Designing a nanobody against a zinc-ribbon domain-containing protein from Feifania hominis

The target, possibly one domain of the full protein: MGLSGDIMNKVKKATETATQKVGELTESAKLNMEISAVESDINDLYRELGRAVYFAAKTSDSIFDPAELIGKIDGKTDRLVELKAQQDDRRGLKTCAACGKRTDAENEFCPACGKKLD

The starting nanobody, numbered sequentially along its chain: QVQLQESGGGLVQPGGSLRLSCSASGSTISNYDMGWYRQALGKQRELVANIFSAGVLIYIDSVKGRFTISRDNAKNMVYLQMNSLKPEDTAVYFCNAAPPGEYILYRDAAYWGQGTQVTVSS

Predicted starting complex, target first:
Amino acid sequence: MGLSGDIMNKVKKATETATQKVGELTESAKLNMEISAVESDINDLYRELGRAVYFAAKTSDSIFDPAELIGKIDGKTDRLVELKAQQDDRRGLKTCAACGKRTDAENEFCPACGKKLD
Amino acid sequence: QVQLQESGGGLVQPGGSLRLSCSASGSTISNYDMGWYRQALGKQRELVANIFSAGVLIYIDSVKGRFTISRDNAKNMVYLQMNSLKPEDTAVYFCNAAPPGEYILYRDAAYWGQGTQVTVSS
């Protein structure tokens, strides 16, 4: 490898690193936006549940079955858990199996409990 | 201003079916909570069914499983499908439109139709 070959390899690595970082920031922003959208959906569903319960309480013979709304909230909550796990992965985080602390995925040991991380 | 006109009432035998329609004009109903109420002779007006702007449904116990409220925002219509009709369902049925968040507290500020008579005779 000559000097010009070494310079070209360094330029290629720097370019690839910059392109990867831009792509990672773009995907992280999309993920954050989707998380925010799902959180907003859950809050809207909570509001609708509260409105329906309040209406039923003020209307003496009414029947409100919350099962459909609860099912929607459960589905959105499951989706939110999936998205937050993807966010942790992109941020290089992992969860200590011993104590539940979220920590840098590159750590060999949990900074909270000292247990070896998987 | 929302103007409501009910139709589809009439005389029916017990066990029969009717479909009530409520045509709205003056404004889109897409942001309104819509409902059907009824008033039997000598009684106060009571809720039958409500459909929130978000699509959440509420029925009174005596009609749950027999009546279905629905809305078609594109046609500015609300419906009440009434199956397995009983004599105690006899009443004037009113369509109601209430703004979200005010429909419970400001019933007098809600919009009402003129009513349609439903008679279930044995």
């Amino acid at each position: 490898m000559g000097l010009s070959g070494d310079i070209m390899n360094k330029v290629k690595k720097a370019t690839e690193t910059a392109t990867q970082k831009v792509g990672e920031l773009t995907e992280s922003a999309k993920l954050n936006m989707e998380i925010s959208a799902v959180e907003s959906d859950i809050n809207d569903l909570y509001r609708e549940l509260g409105r329906a319960v309040y209406f039923a309480a003020k209307t003496s013979d009414s029947i409100f079955d919350p099962a459909e709304l609860i099912g929607k909230i459960d589905g959105k909550t499951d989706r939110l858990v999936e998205l937050k796990a993807q966010q942790d992965d992109r941020r290089g985080l992992k969860t200590c199996a011993a104590c539940g602390k979220r920590t840098d995925a590159e750590n060999e040991f949990c900074p909270a409990c000292g247990k070896k991380l998987d | 201003q929302v103007q409501l006109q009910e139709s589809g009432g009439g005389l029916v035998q017990p066990g029969g079916s009717l479909r009530l329609s409520c045509s709205a004009s003056g404004s889109t109903i897409s942001n309104y909570d819509m409902g059907w109420y009824r008033q039997a002779l000598g009684k106060q007006r009571e809720l039958v069914a409500n459909i929130f702007s978000a699509g959440v449904l509420i029925y009174i116990d005596s009609v749950k499983g027999r009546f279905t409220i629905s809305r078609d925002n594109a046609k500015n219509m609300v419906y009440l499908q009434m199956n397995s009709l009983k004599p105690e369902d006899t009443a004037v049925y009113f369509c109601n439109a209430a703004p979200p968040g005010e429909y419970i507290l400001y019933r007098d500020a809600a919009y009402w139709g003129q009513g349609t008579q439903v008679t279930v005779s044995s």

All structures and all changes in binding described here are computed predictions, and none has been checked by experiment.

What happens with V56R and Y103E? In the binder's CDR2, V56 rests against the target's F64 and L69, while Y103 in CDR3 lies against target F55.

Prediction: The design ranks lower than the start and cannot be placed reliably on the target. Both changes bring charge to hydrophobic contacts, so either could be responsible.

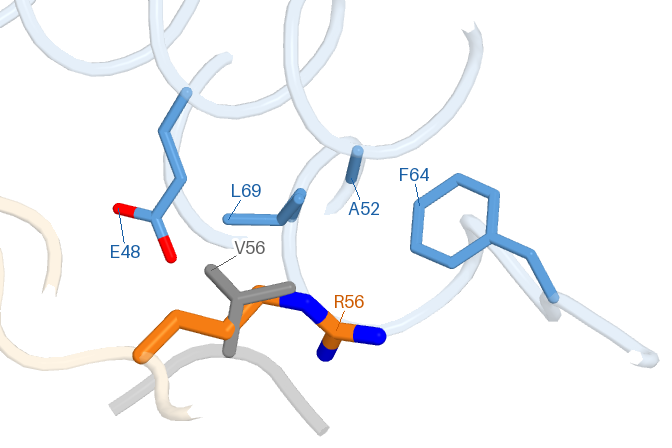
V56R near target E48, A52, F64 and L69, with the old side chain in gray, the new one in orange and the target's residues in blue. Each close-up shows one of several predicted models, with close polar atoms joined by dashes; the text goes by what most predictions agree on, which may be fewer bonds.

How does the starting binder fare with F52N and R107G? Its F52, in CDR2, sits against the target's helical residues R51, A52 and F55, and R107 in CDR3 only grazes F55.

Prediction: It ranks lower, with an uncertain binding position. Losing the broad aromatic contact of F52 seems the likelier cause, though the two changes are not separated.

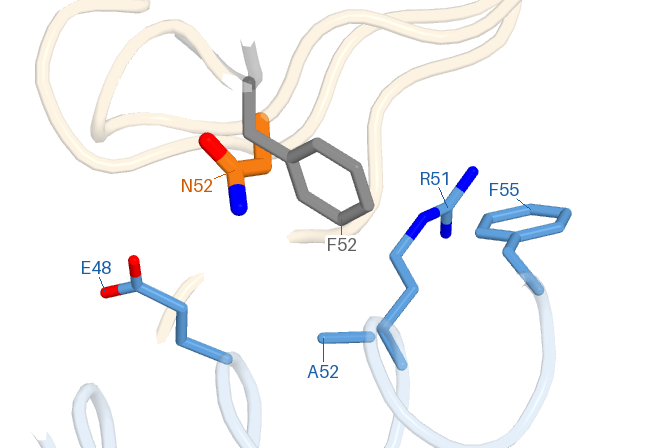
F52N beside target E48, R51, A52 and F55.

What about D33N with Y103A? The binder's D33, in CDR1, forms a salt bridge with target R51, and Y103 leans on target F55.

Prediction: This pair ranks lower, and its new contacts are unclear. Asparagine keeps the shape of aspartate without its charge, and alanine has no ring, so both interactions may suffer.

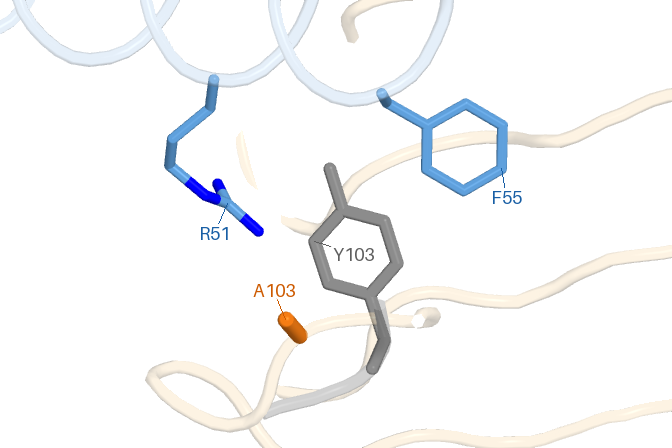
Y103A with target R51 and F55, the variant laid onto the earlier design's pose.

What follows from F52Y and I58M? These binder residues in CDR2 both touch target A52 and F55, with F52 also reaching R51 and I58 reaching F64.

Prediction: A lower rank, and no dependable model of the complex. An added hydroxyl or a longer, more flexible chain could each disturb a close hydrophobic fit.

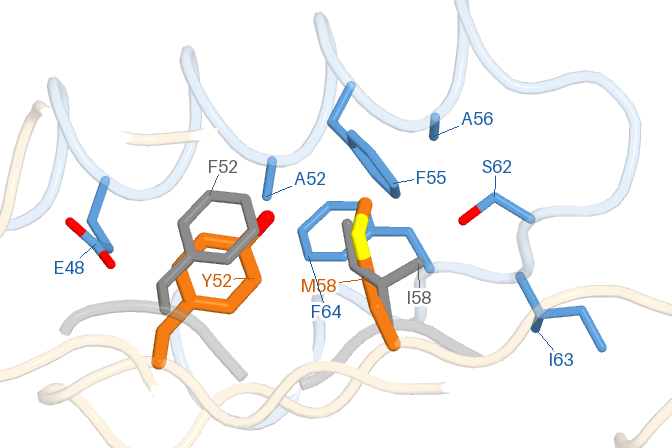
I58M and F52Y among target residues including A52, F55 and F64.

How do I104V and R107T compare with the start? In the binder's CDR3, I104 contacts target Y54 and K58, and R107 brushes target F55.

Prediction: The design ranks about the same, although its placement is uncertain. This suggests that neither the extra carbon of isoleucine nor the charge of arginine contributes much. The changes are not kept.

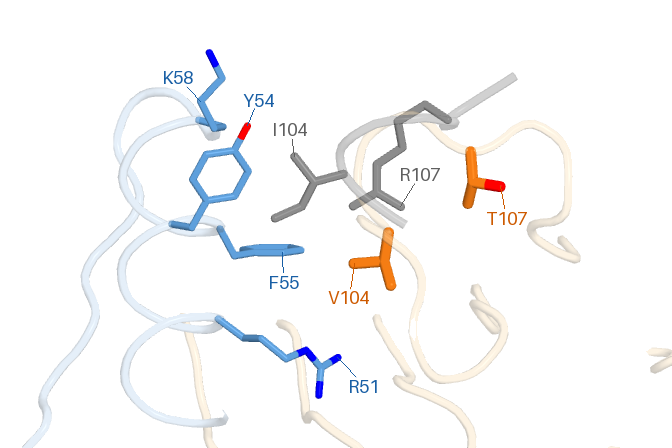
I104V and R107T near target R51, Y54, F55 and K58.

What does L105V do alone? This CDR3 leucine of the binder makes no consistent contact with the target.

Prediction: The rank holds level, again without a reliable pose. Shortening a side chain that does little at the interface plausibly costs little, and the start stays the best design so far.

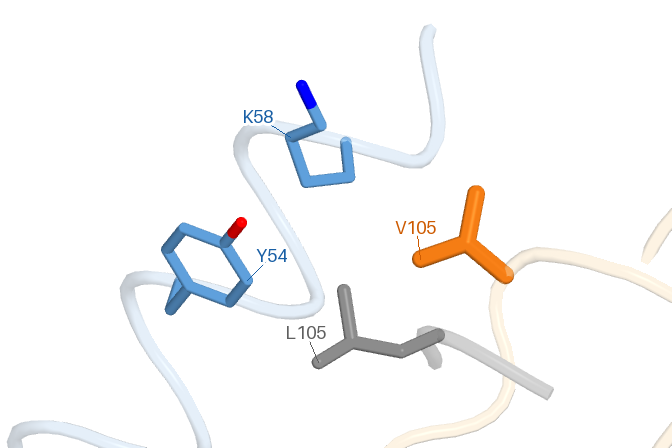
L105V near target Y54 and K58, the variant laid onto the earlier design's pose.

And N50S? The binder's N50, in CDR2, lies against the ring of target F55.

Prediction: There is no real change in rank. Serine still touches F55, so this contact apparently does not need the amide of asparagine. The change is not carried forward.

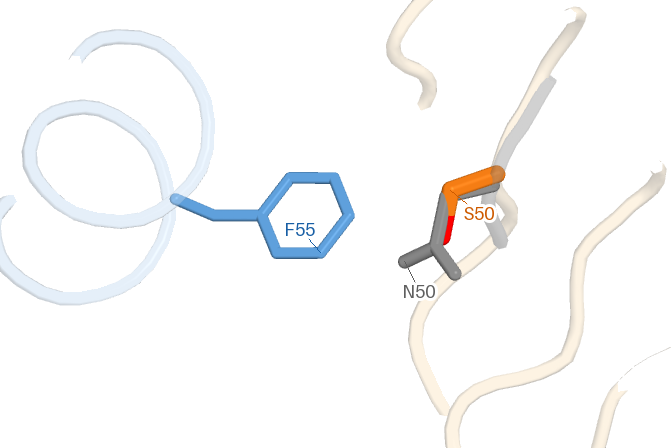
N50S next to target F55.

What is the effect of D33E? It lengthens by one carbon the binder's acidic side chain that pairs with target R51.

Prediction: The design ranks lower, and where it sits is unresolved. Because this is a single change that preserves the charge, the salt bridge seems to depend on the shorter reach of aspartate as well.

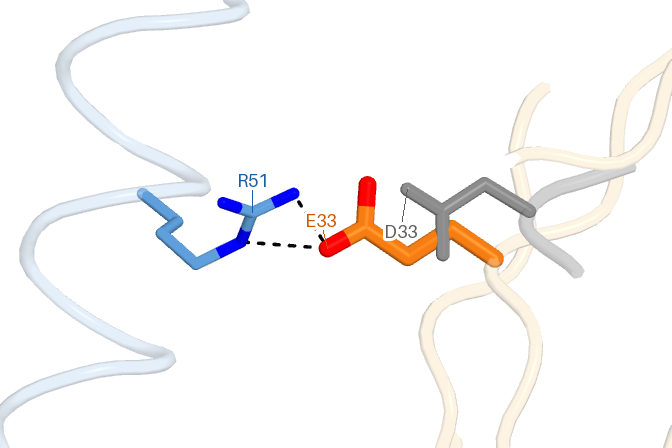
D33E beside target R51.

How do D33I and Y103L fare together? They put aliphatic side chains at the binder's salt bridge to target R51 and at its aromatic contact with target F55.

Prediction: They rank lower than the start and yield no trustworthy pose. Isoleucine cannot pair with arginine, which may be explanation enough, so the effect of leucine remains unknown.

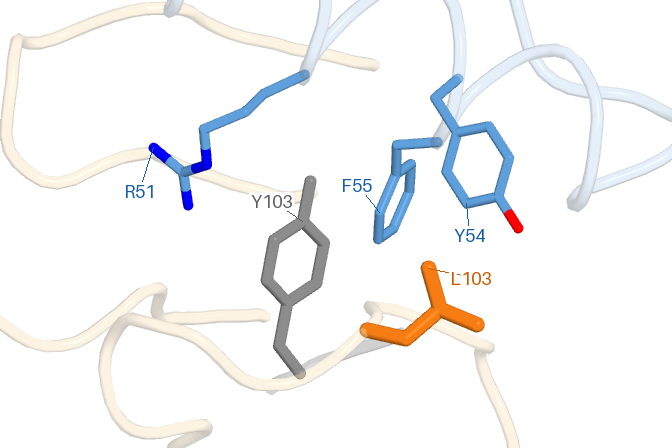
Y103L with target R51, Y54 and F55, the variant laid onto the earlier design's pose.

What if D33N is paired with G101Y? Binder D33 bridges to target R51, and G101 in CDR3 makes only slight contact with that same arginine.

Prediction: The result ranks lower, with the binder's position in doubt. Every replacement of D33 has come in a lower-ranking design, which points to the salt bridge, though a bulky tyrosine could also crowd this spot.

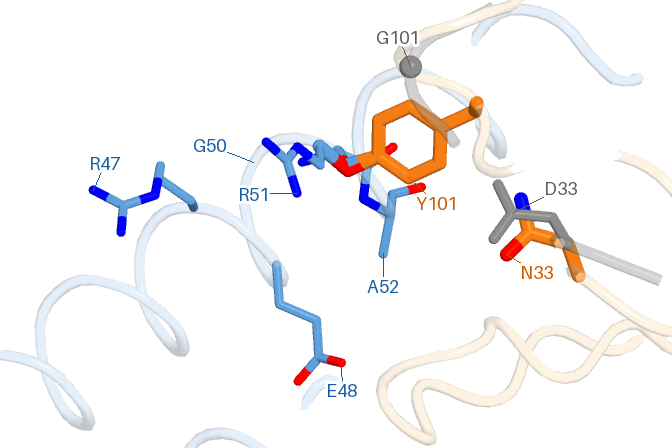
G101Y and D33N near target residues including R47, E48 and R51.

What comes of L57M and L105I? The binder's L57, in CDR2, just reaches target F64, while L105 has no regular partner on the target.

Prediction: The design ranks level with the start, and its contacts cannot be read with confidence. Exchanging similar hydrophobic residues at the margin of the interface probably alters little. Neither change is retained.

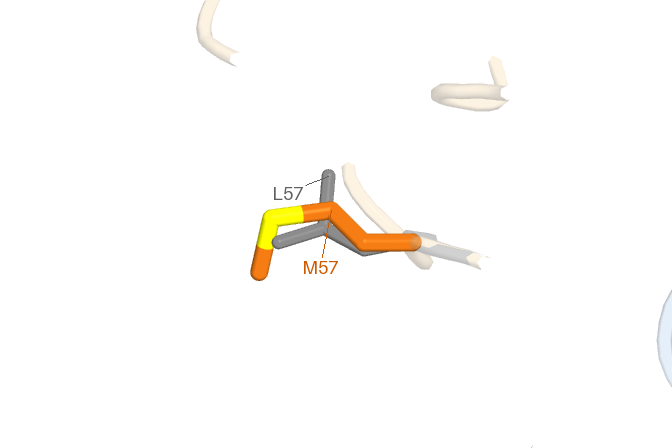
L57M, with no target residue close enough to be drawn.

How does the binder respond to I104L and R107Y? Its I104 lies against target Y54 and K58, and its R107 skims target F55.

Prediction: Its rank is essentially unchanged, so the start remains the best design so far. L104 keeps Y54 and K58 and adds F55, while Y107 finds no lasting contact. Both positions appear tolerant, and the added contact brings no evident gain.

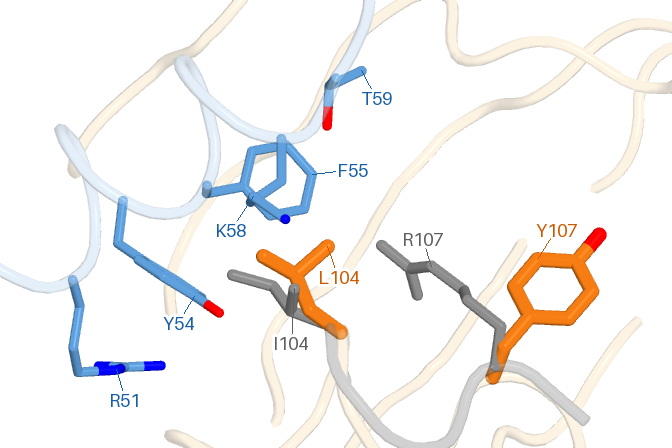
I104L and R107Y near target residues including Y54, F55 and K58.

What happens with A54L and I104P? The binder's small A54, in CDR2, touches target E48, and I104 contacts target Y54 and K58.

Prediction: This design ranks higher and becomes the best design so far, with both changes carried forward. L54 spreads along the target helix over D44, L45 and E48, and its backbone hydrogen-bonds to E48 and K72. Target E48 also gains backbone hydrogen bonds from binder G55 and V56 and a contact with binder F52. P104 has no consistent target contact. Leucine may seat CDR2 more closely, but an effect of proline on the shape of CDR3 cannot be excluded.

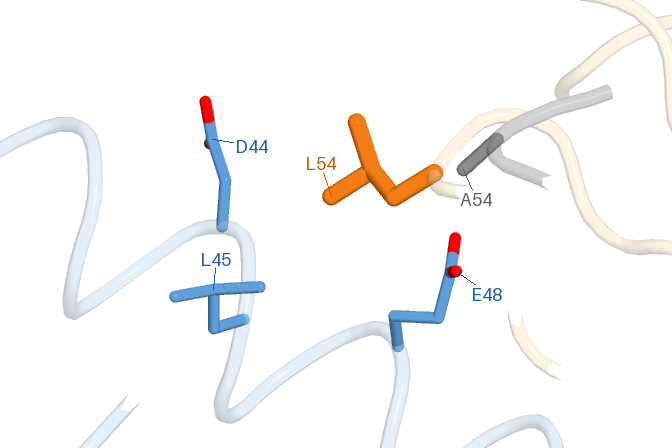
A54L against target D44, L45 and E48.

What do F52E and L54F do to this design? Binder F52 now contacts target E48, R51, A52 and F55. Binder L54 covers D44, L45 and E48 and makes backbone hydrogen bonds to E48 and K72.

Prediction: The design ranks far lower and has no reliable pose. Glutamate removes the ring at 52 and puts a negative charge near target E48, while phenylalanine may fit poorly in place of leucine.

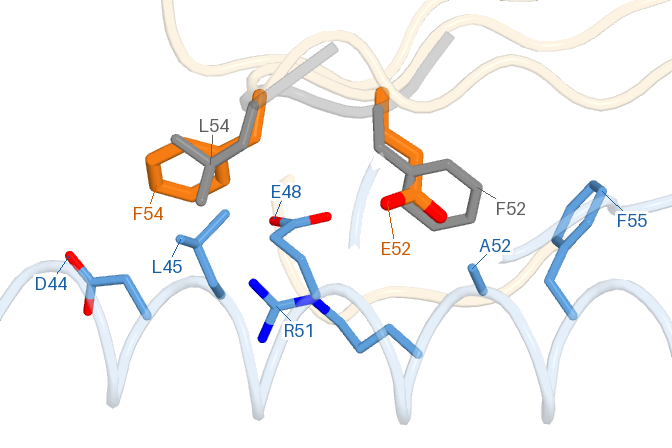
F52E and L54F beside target D44, L45, E48, R51, A52 and F55.

What about F52S and L54V instead? Both shrink binder side chains that lie along the target helix, F52 from E48 to F55 and L54 from D44 to E48.

Prediction: Compared with the best design so far, this ranks far lower, and its placement is unclear. The smaller residues probably leave much of that surface uncovered, though their shares of the loss are unknown.

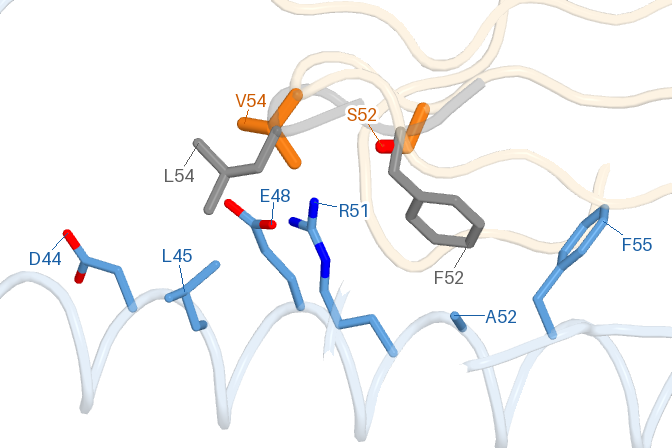
L54V and F52S along the target helix from D44 to F55.

How do L57K and L105F fare? In the best design so far, binder L57 makes glancing contact with target F64, and L105 has no stable target contact.

Prediction: The pair ranks higher, and both changes are kept. F105 reaches target Y54 and K58, where a ring can lie against tyrosine and the carbon chain of lysine. K57 still only grazes F64, but its positive charge may suit this acidic part of the target. Either change could supply the gain.

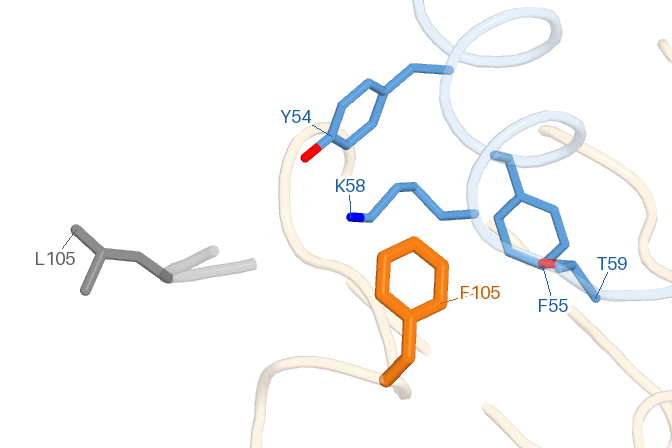
L105F near target Y54, F55, K58 and T59, the old binder laid onto the new pose.

What does V56A do? Binder V56 sits against target E48, F64 and L69, and its backbone hydrogen-bonds to E48.

Prediction: This single change ranks far higher, giving a new best design so far. Alanine keeps all those contacts. Binder S53 gains a backbone hydrogen bond to target E48, and binder K57 forms a salt bridge with target E68. These apparently outweigh binder F105 losing target Y54 and the like charges of binder D61 and target D61 drawing close. A smaller side chain probably lets CDR2 settle into a tight space, which also fits the lower rank of the design carrying V56R.

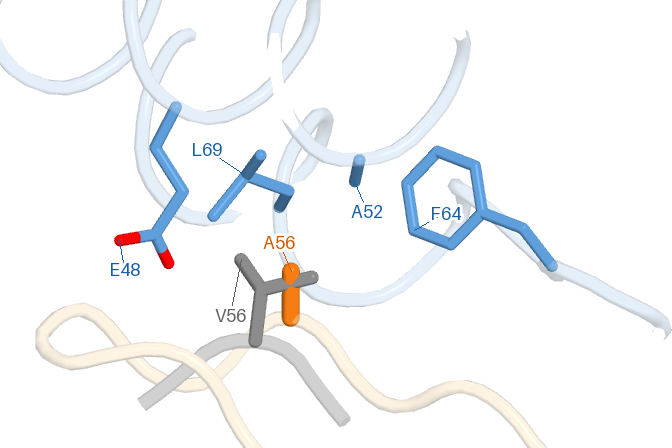
V56A among target E48, A52, F64 and L69.

What follows from F52I and L54N? Binder F52 lies across target E48, R51, A52 and F55, while L54 contacts D44, L45 and E48, with backbone hydrogen bonds to E48 and K72.

Prediction: The design ranks far lower, with no clear binding position, and neither change is kept. Isoleucine lacks the flat ring, and asparagine makes a hydrophobic contact polar. Either or both may unseat CDR2.

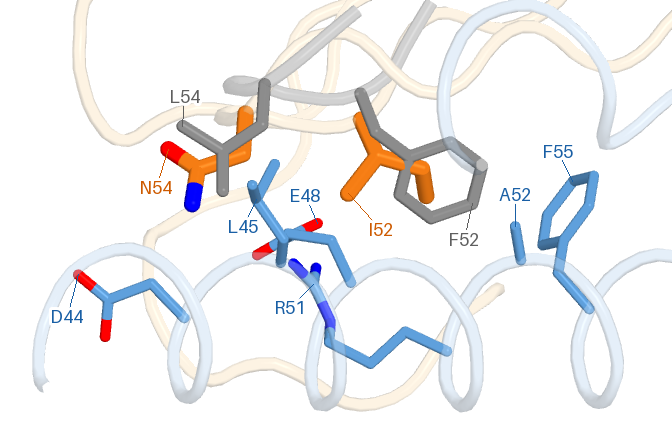
L54N and F52I near target D44, L45, E48, R51, A52 and F55.

The best design overall carries A54L, V56A, L57K, I104P and L105F. It ranks far higher than the start in predicted binding, and its modelled interface is moderately confident.

Its sequence: QVQLQESGGGLVQPGGSLRLSCSASGSTISNYDMGWYRQALGKQRELVANIFSLGAKIYIDSVKGRFTISRDNAKNMVYLQMNSLKPEDTAVYFCNAAPPGEYPFYRDAAYWGQGTQVTVSS

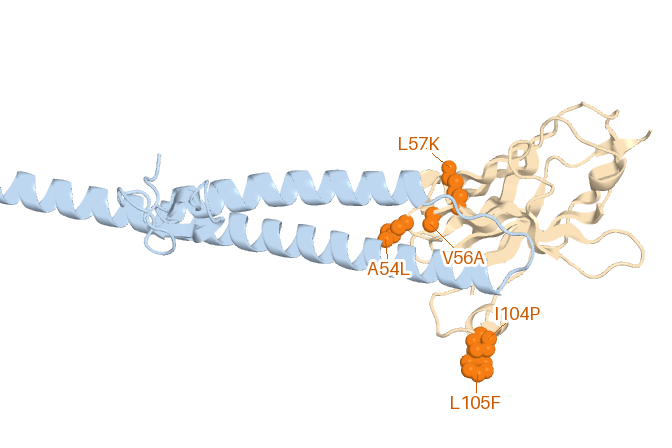
The whole final complex, with the target in pale blue, the binder in pale orange and the side chains that differ from the start as orange spheres.

For this target, the predictions favor a binder whose CDR2 fits closely against the helix from D44 to F55 and the nearby F64 and L69. That means phenylalanine at binder position 52, leucine at 54 and isoleucine at 58, although these were only changed in pairs. The clearest single gain comes from a small alanine at 56. Around these side chains, the backbone of binder residues 53 to 56 hydrogen-bonds to target E48, and binder Y59 and D61 pair their backbones with target I63 and D61.

The favored charges are aspartate at binder position 33, facing target R51, and probably lysine at 57, facing target E68. CDR3 supplies aromatic contacts: in the final model, binder Y103 meets target Y54 and K58 and binder Y106 meets target F55, while F105 no longer shows a steady contact. Binder positions 50, 104, 105 and 107 appear more forgiving. The predictions argue against lengthening or neutralizing D33 and against bulk at 56, and, less directly, against replacing F52, L54 or Y103.